The target is an ArsR family transcriptional regulator from Magnetococcus.

Target sequence: MPHPLTNLAESFKALSEPLRVRLLLLMLHAGEMCVHECMLVTKHPQSTVSRHLGALYKSGWLERRRQGVWIYYSLSGSLADWKQQCIQGLFSTHCEDEWLAQDTKKLRKIRHQLATVPYATDTVPDVG

Starting minibinder sequence: GMTKEEIEKEWEKLFKEAQKKNKKFIKENGLEPDDDEAAEAMSLFAFEARLELLAMILKAKRESQ

In silico complex, binder last:
Amino acid sequence: MPHPLTNLAESFKALSEPLRVRLLLLMLHAGEMCVHECMLVTKHPQSTVSRHLGALYKSGWLERRRQGVWIYYSLSGSLADWKQQCIQGLFSTHCEDEWLAQDTKKLRKIRHQLATVPYATDTVPDVG
Amino acid sequence: GMTKEEIEKEWEKLFKEAQKKNKKFIKENGLEPDDDEAAEAMSLFAFEARLELLAMILKAKRESQ
Repeated sequence: MPHPLTNLAESFKALSEPLRVRLLLLMLHAGEMCVHECMLVTKHPQSTVSRHLGALYKSGWLERRRQGVWIYYSLSGSLADWKQQCIQGLFSTHCEDEWLAQDTKKLRKIRHQLATVPYATDTVPDVG
Repeated sequence: GMTKEEIEKEWEKLFKEAQKKNKKFIKENGLEPDDDEAAEAMSLFAFEARLELLAMILKAKRESQ
């Protein structure tokens, strides 16, 4: 039978990768992102980013939504209280880190440049 | 630079190309169209189309100045 702490351990194991923590904190700060934005900001290839976002999704740290052809990842709206406290503790400690400011600046630049580019739908995704 | 109408026309073309890439990806991998992997691939192809269009817009802006 599985150990009663197995799901808890898997949740922490999902955060044992620096890129996963980076993406999690970036999304806490910036809101939802698609895979390609994550690729451009972090400068990692699609296969790497998709694998890490998938791991964060399966462990319950992230959720995702579809809008037309677009898929967005964001912090789960149903995070257990301990996960919320964990993320808030990490963010309060690192919210002024230079790496987060640089990632946020890259994201804003990408979104600004793409603001004039149409989508398949009539609605433009919400950008923070 | 590109007019709004030109941008929309190029977007339609690039988006249709992205849809064709996704249809091929679905067929090659034996996926259903609403499969999570197929939906992720479509999102990536569509975003790449947006980046290609952005490159066209920026090029046209430089050439008109």

The structures and binding effects described here are all computed, and it would take experiments to confirm them.

In the mutant with R to Y at position 50, predicted recognition of the target is about equal to that of the starting design. The edit trades a long, positive side chain on the binder's second helix for an aromatic ring. Neither version settles into a reliable position on the target, so there are no contacts to compare, and the starting design remains the current lead.

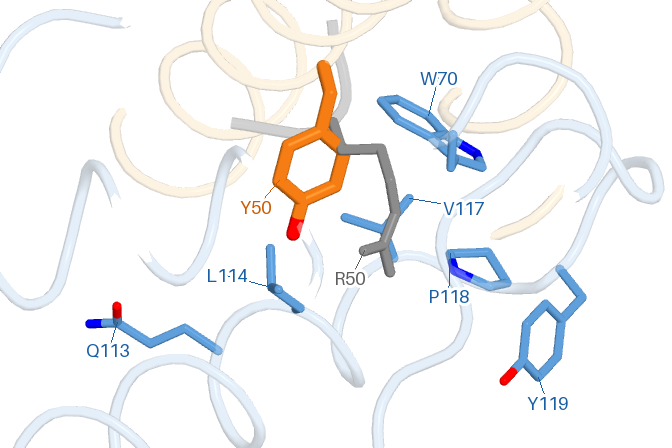
R to Y at binder position 50, with the old side chain in gray, the new one in orange, and target residues including W70, L114 and V117 in blue. The close-ups each come from a single predicted structure, whose polar contacts are dashed; a bond that most other predictions lack is treated as absent in the text.

D to Y at position 35 on the binder: predicted binding is roughly flat against the current lead. A small acid in a loop gives way to a ring with much more surface to bury, but the binder's placement stays uncertain.

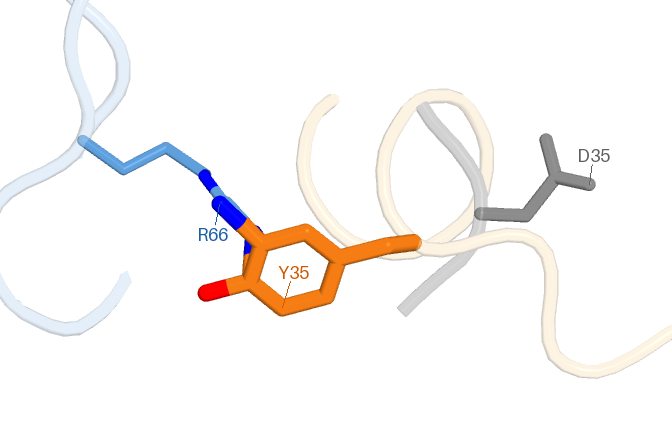
D to Y at position 35, with target residue R66.

When introduced into this binder, L to R at position 53 is predicted to impair binding. This puts a positive charge at a hydrophobic spot on the second helix. With neither version docked convincingly, the loss can't be traced to a contact.

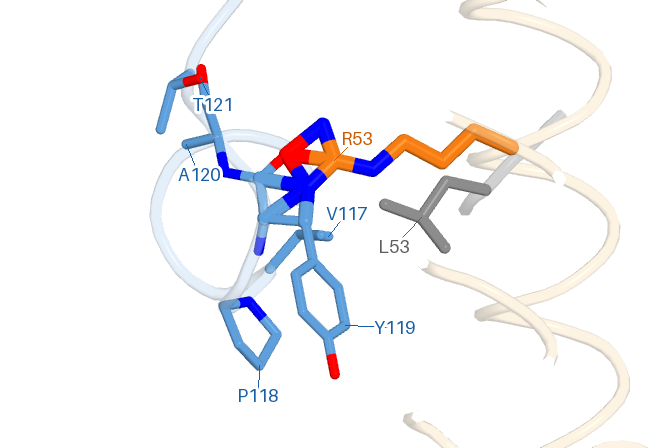
L to R at position 53, with the target stretch from V117 to T121.

Honestly, the mutant with F to I at position 47 looks like a step backward in the predictions. A flat ring on the second helix becomes a smaller, branched side chain. The ring may offer useful packing surface, though neither complex is certain enough to show it.

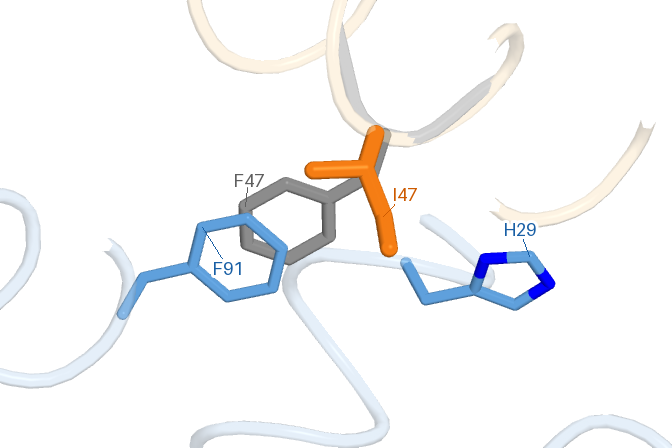
F to I at position 47, with the old binder overlaid on the new pose and target residues H29 and F91.

The computed verdict on M to I at position 42 is reduced binding. Both residues are hydrophobic, but isoleucine branches next to the backbone and is less adaptable. That could matter within the second helix, although there is no dependable interface to check the idea against.

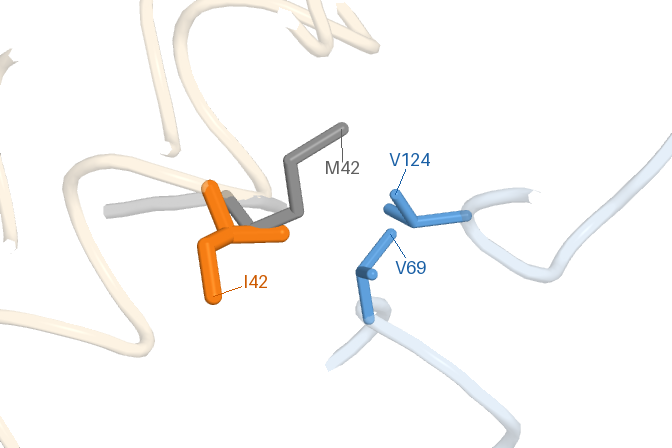
M to I at position 42, with target residues V69 and V124.

Following A to Q at position 39, this binder is expected to hold the target about as tightly as the current lead. Glutamine adds reach and a chance of hydrogen bonding to the second helix, yet no clear binding arrangement emerges.

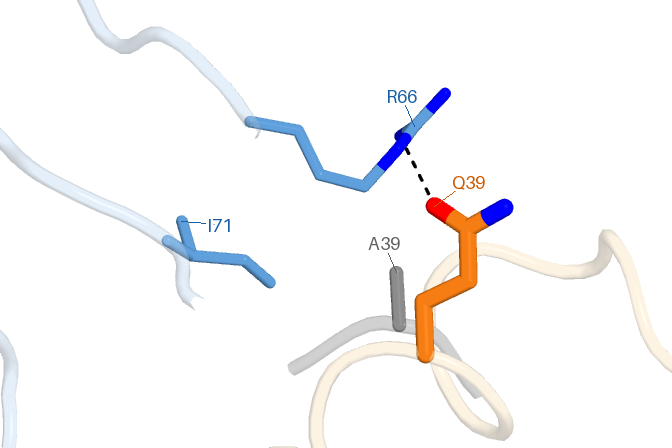
A to Q at position 39, with target residues R66 and I71.

In the mutant with S to V at position 43, modelled recognition is poorer than in the current lead. Valine removes a hydroxyl and adds bulk close to the backbone of the second helix. Perhaps the site needs something small, but the docking is too doubtful to confirm that.

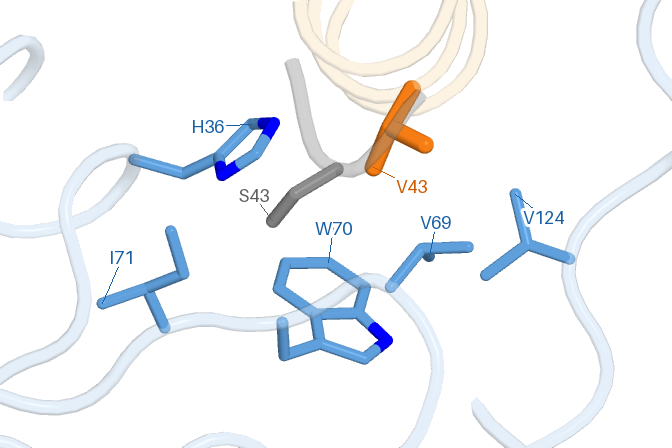
S to V at position 43, with target residues including V69, W70 and I71.

E to D at position 40 on the binder: computed binding is down against the current lead. The negative charge survives on a side chain one carbon shorter, which suggests that reach matters at this spot on the second helix. Neither version gives trustworthy contacts.

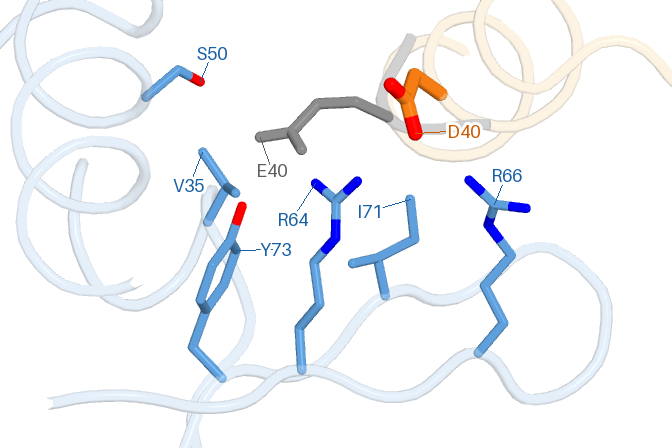
E to D at position 40, with target residues including V35, R64, I71 and Y73.

Introducing L to D at position 53 has essentially no effect on predicted binding. Where the leucine version has no settled placement, the new aspartate rests against target V117. A visible contact doesn't by itself make a better design, and the edit is left behind.

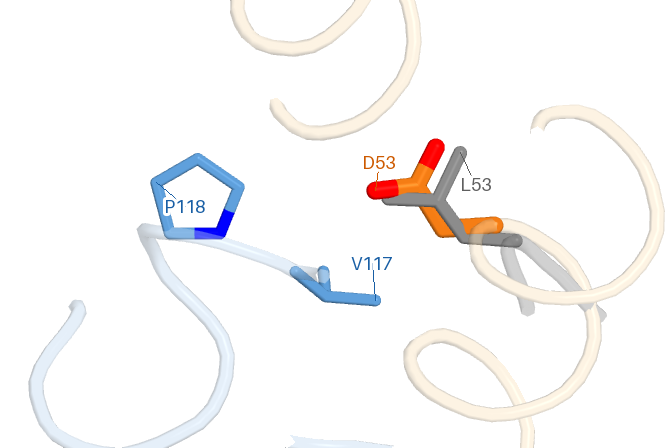
L to D at position 53, with target residues V117 and P118.

The mutant with E to R at position 48 honestly looks like a setback for predicted binding. The edit reverses a charge on the second helix, so the site may prefer an acid. That is only an inference, since neither version finds a definite place on the target.

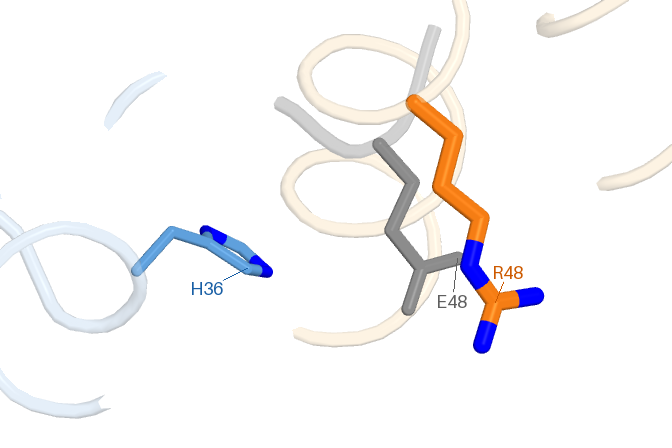
E to R at position 48, with target residue H36.

The verdict on L to Y at position 44 is greatly improved predicted binding. With leucine, the binder's position is unresolved. With tyrosine it docks, and the new ring on the second helix lies against target H36, M39 and Q46. A broad aromatic face can pack well with histidine, methionine and glutamine alike, and it probably fills this patch better than leucine does. This mutant becomes the current lead, and Y44 is carried forward.

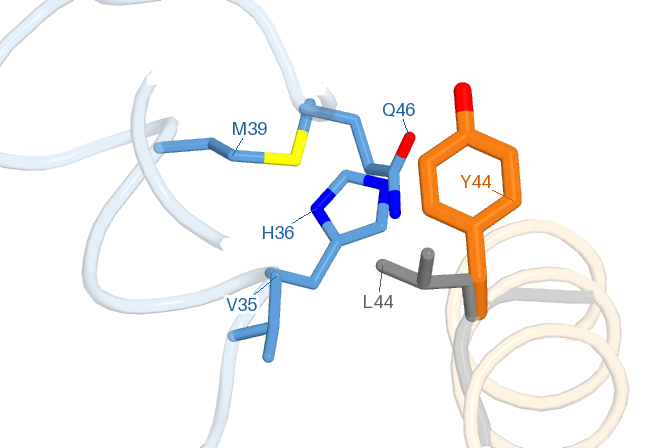
L to Y at position 44, with target residues V35, H36, M39 and Q46.

Following Q to K at position 19, the binder is expected to bind less tightly than the current lead. In these two complexes, neither side chain keeps a consistent hold on the target from its place on the first helix. Elsewhere, binder D36 picks up target R64, while binder E8 lets go of target P118. These indirect shifts don't clearly explain the drop.

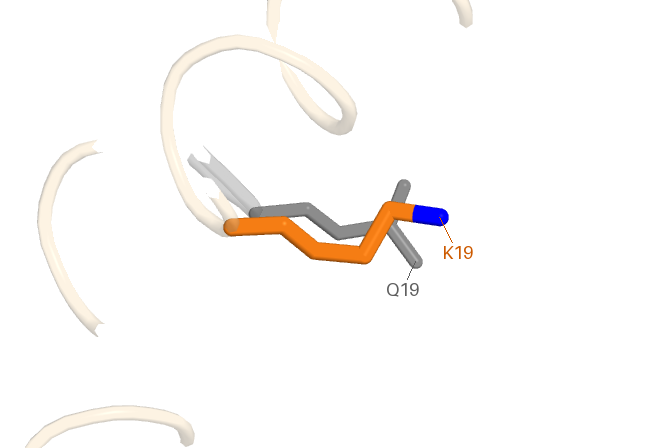
Q to K at position 19, with no target residue near enough to draw.

In the mutant with E to M at position 40, predicted recognition is far poorer than in the current lead. The glutamate sits against target V35 and I71 and forms a hydrogen bond with target Y73. Methionine offers similar length without the polar tip, and the binder no longer docks reliably. Hydrophobic packing alone seems to be insufficient here.

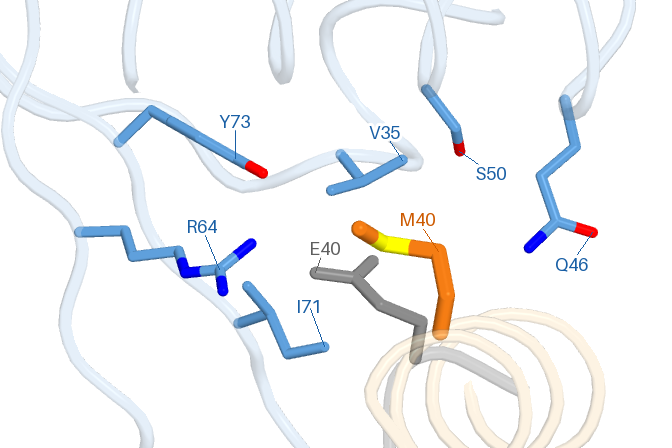
E to M at position 40, with target residues including V35, I71 and Y73.

L to N at position 53 on the binder: modelled binding is sharply down against the current lead. Leucine covers V117 and P118, a hydrophobic piece of target loop, and with polar asparagine the whole placement becomes uncertain. Losing that cover is a plausible cause, in line with the earlier arginine result. Aspartate made little difference in the starting design, though, perhaps because there was no established interface to disrupt.

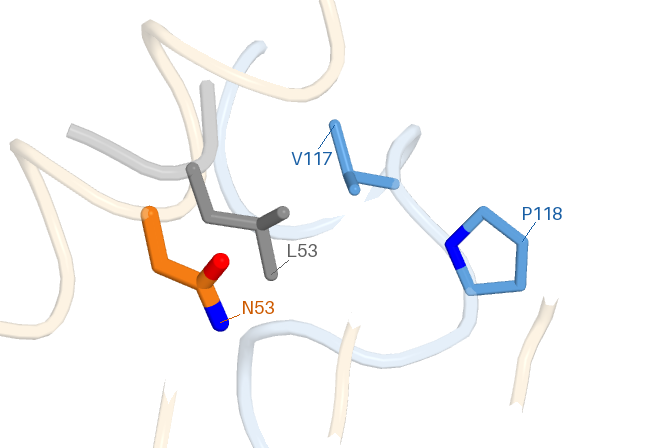
L to N at position 53, with target residues V117 and P118.

When introduced into the current lead, E to S at position 40 severely impairs predicted binding. Serine only grazes target I71, giving up glutamate's packing with target V35 and its hydrogen bond to target Y73. Binder E8 also parts from target P118. Serine is polar, but apparently too short to do this job.

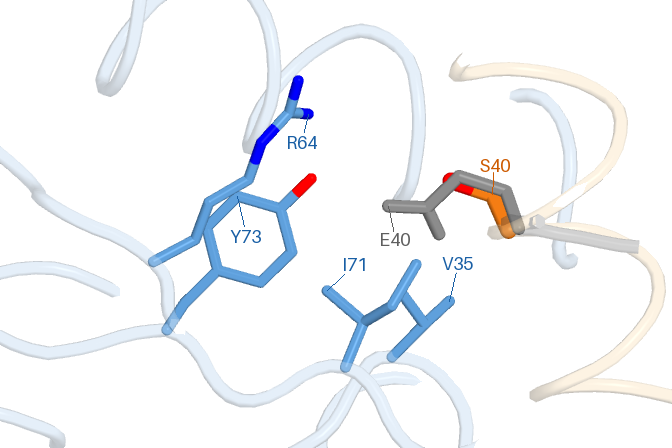
E to S at position 40, with target residues V35, R64, I71 and Y73.

Honestly, the mutant with E to A at position 48 looks like a big step backward in the predictions. Glutamate leans on target H36 and hydrogen bonds to it, whereas alanine leaves the binder without a convincing fit. Together with the arginine result, this points to a role for the acidic group, though it doesn't separate the charge from the hydrogen bond.

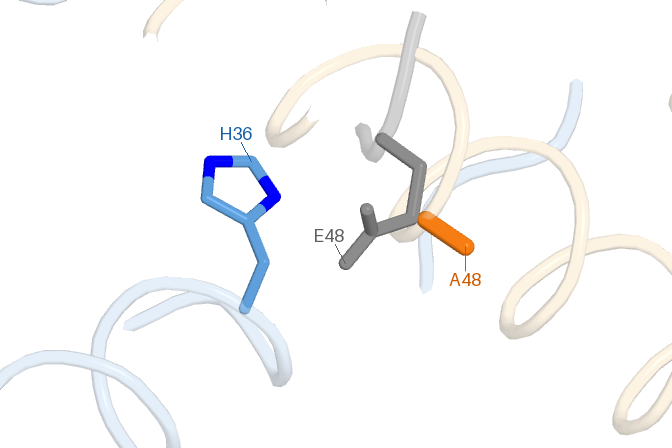
E to A at position 48, with target residue H36.

The computed verdict on Y to F at position 44 is essentially unchanged binding. Phenylalanine meets the same target residues, H36, M39 and Q46, so the ring appears to matter much more than the hydroxyl. Binder E48 loses its hydrogen bond to target H36, and binder E8 its contact with target P118, at no evident cost. The current lead keeps its tyrosine.

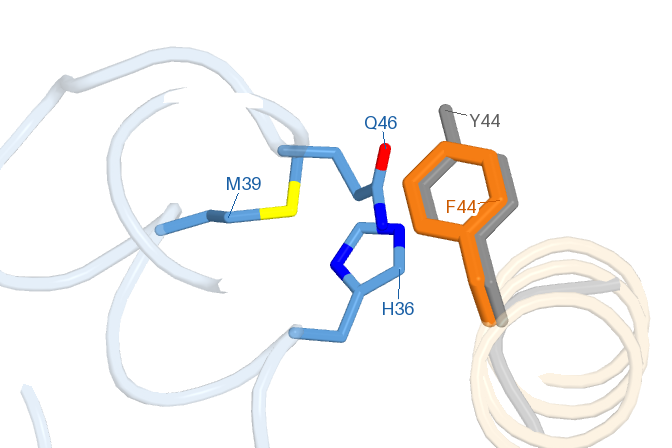
Y to F at position 44, with target residues H36, M39 and Q46.

Following E to D at position 40, now with binder Y44 in place, the design is expected to bind far less tightly than the current lead. On the target, aspartate keeps the V35 contact and the Y73 hydrogen bond, trades packing with I71 for packing with Y73, and adds a hydrogen bond to S50 and a salt bridge to R64. Binder D36 also comes against that arginine.

Locally this looks attractive, but farther away binder E8 and W11 both lose target P118, and binder R50 loses its hydrogen bond to the backbone of target L114. One reading is that the shorter acid reaches its partners by shifting the binder, loosening the other end of the interface.

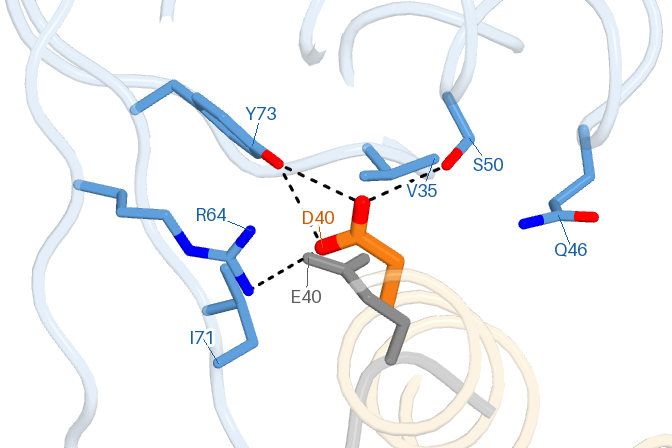
E to D at position 40, with target residues including V35, S50, R64 and Y73.

In the mutant with E to D at position 48, predicted recognition is improved over the current lead. Aspartate only brushes target H36, where glutamate both packs and hydrogen bonds, while binder S43 gains a contact with target W70. The contacts don't fully explain the gain. Since alanine and arginine both fare worse here, the negative charge may be what counts, with the shorter side chain letting the helix seat more comfortably. This edit is kept.

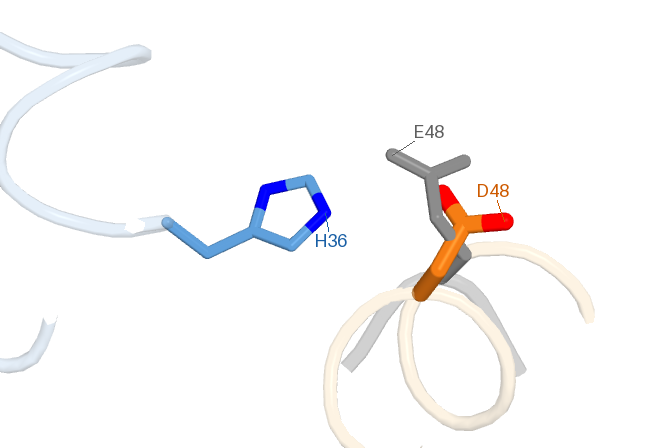
E to D at position 48, with target residue H36.

The best design overall therefore combines L to Y at position 44 with E to D at position 48. It is predicted to bind far better than the starting design, and its interface is modelled with confidence.

Final sequence: GMTKEEIEKEWEKLFKEAQKKNKKFIKENGLEPDDDEAAEAMSYFAFDARLELLAMILKAKRESQ

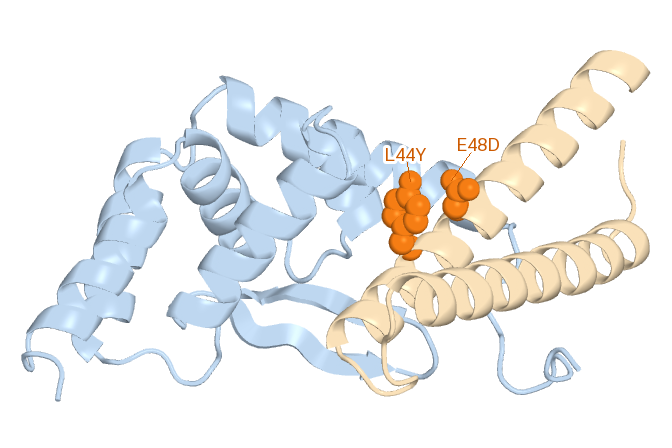
The whole final complex, with the target in pale blue, the binder in pale orange, and side chains that differ from the start as orange spheres.

For this target, the predictions favor a binder whose second helix presents a hydrophobic face flanked by precisely sized acids. Position 44 wants an aromatic ring, tyrosine or phenylalanine, against target H36, M39 and Q46. Position 40 wants glutamate, which has the length to lie along target V35 and I71 and the tip to hydrogen bond with target Y73. Position 48 does best with the shorter aspartate near target H36, and position 53 favors leucine over target V117 and P118.

The final model also suggests why some of the early edits cost predicted binding. Binder F47 nestles among target C34, H36, E37, W70 and L114, binder M42 meets target V69, and binder S43 hydrogen bonds to the backbone of target I71. Binder R50 and W11 hold the backbone in and around the target's P118 loop, while binder F15 covers target V69, T121 and V124. These roles are read from the structure, as none of these residues is edited in the docked design.

The predictions argue against branching next to the backbone at binder positions 42, 43 and 47, removing the acid at 48, placing asparagine or arginine at 53, or putting lysine at 19. They also argue against treating the two acids as interchangeable: shortening glutamate to aspartate improves modelled binding at position 48 and badly weakens it at position 40, even though the aspartate there gains polar contacts.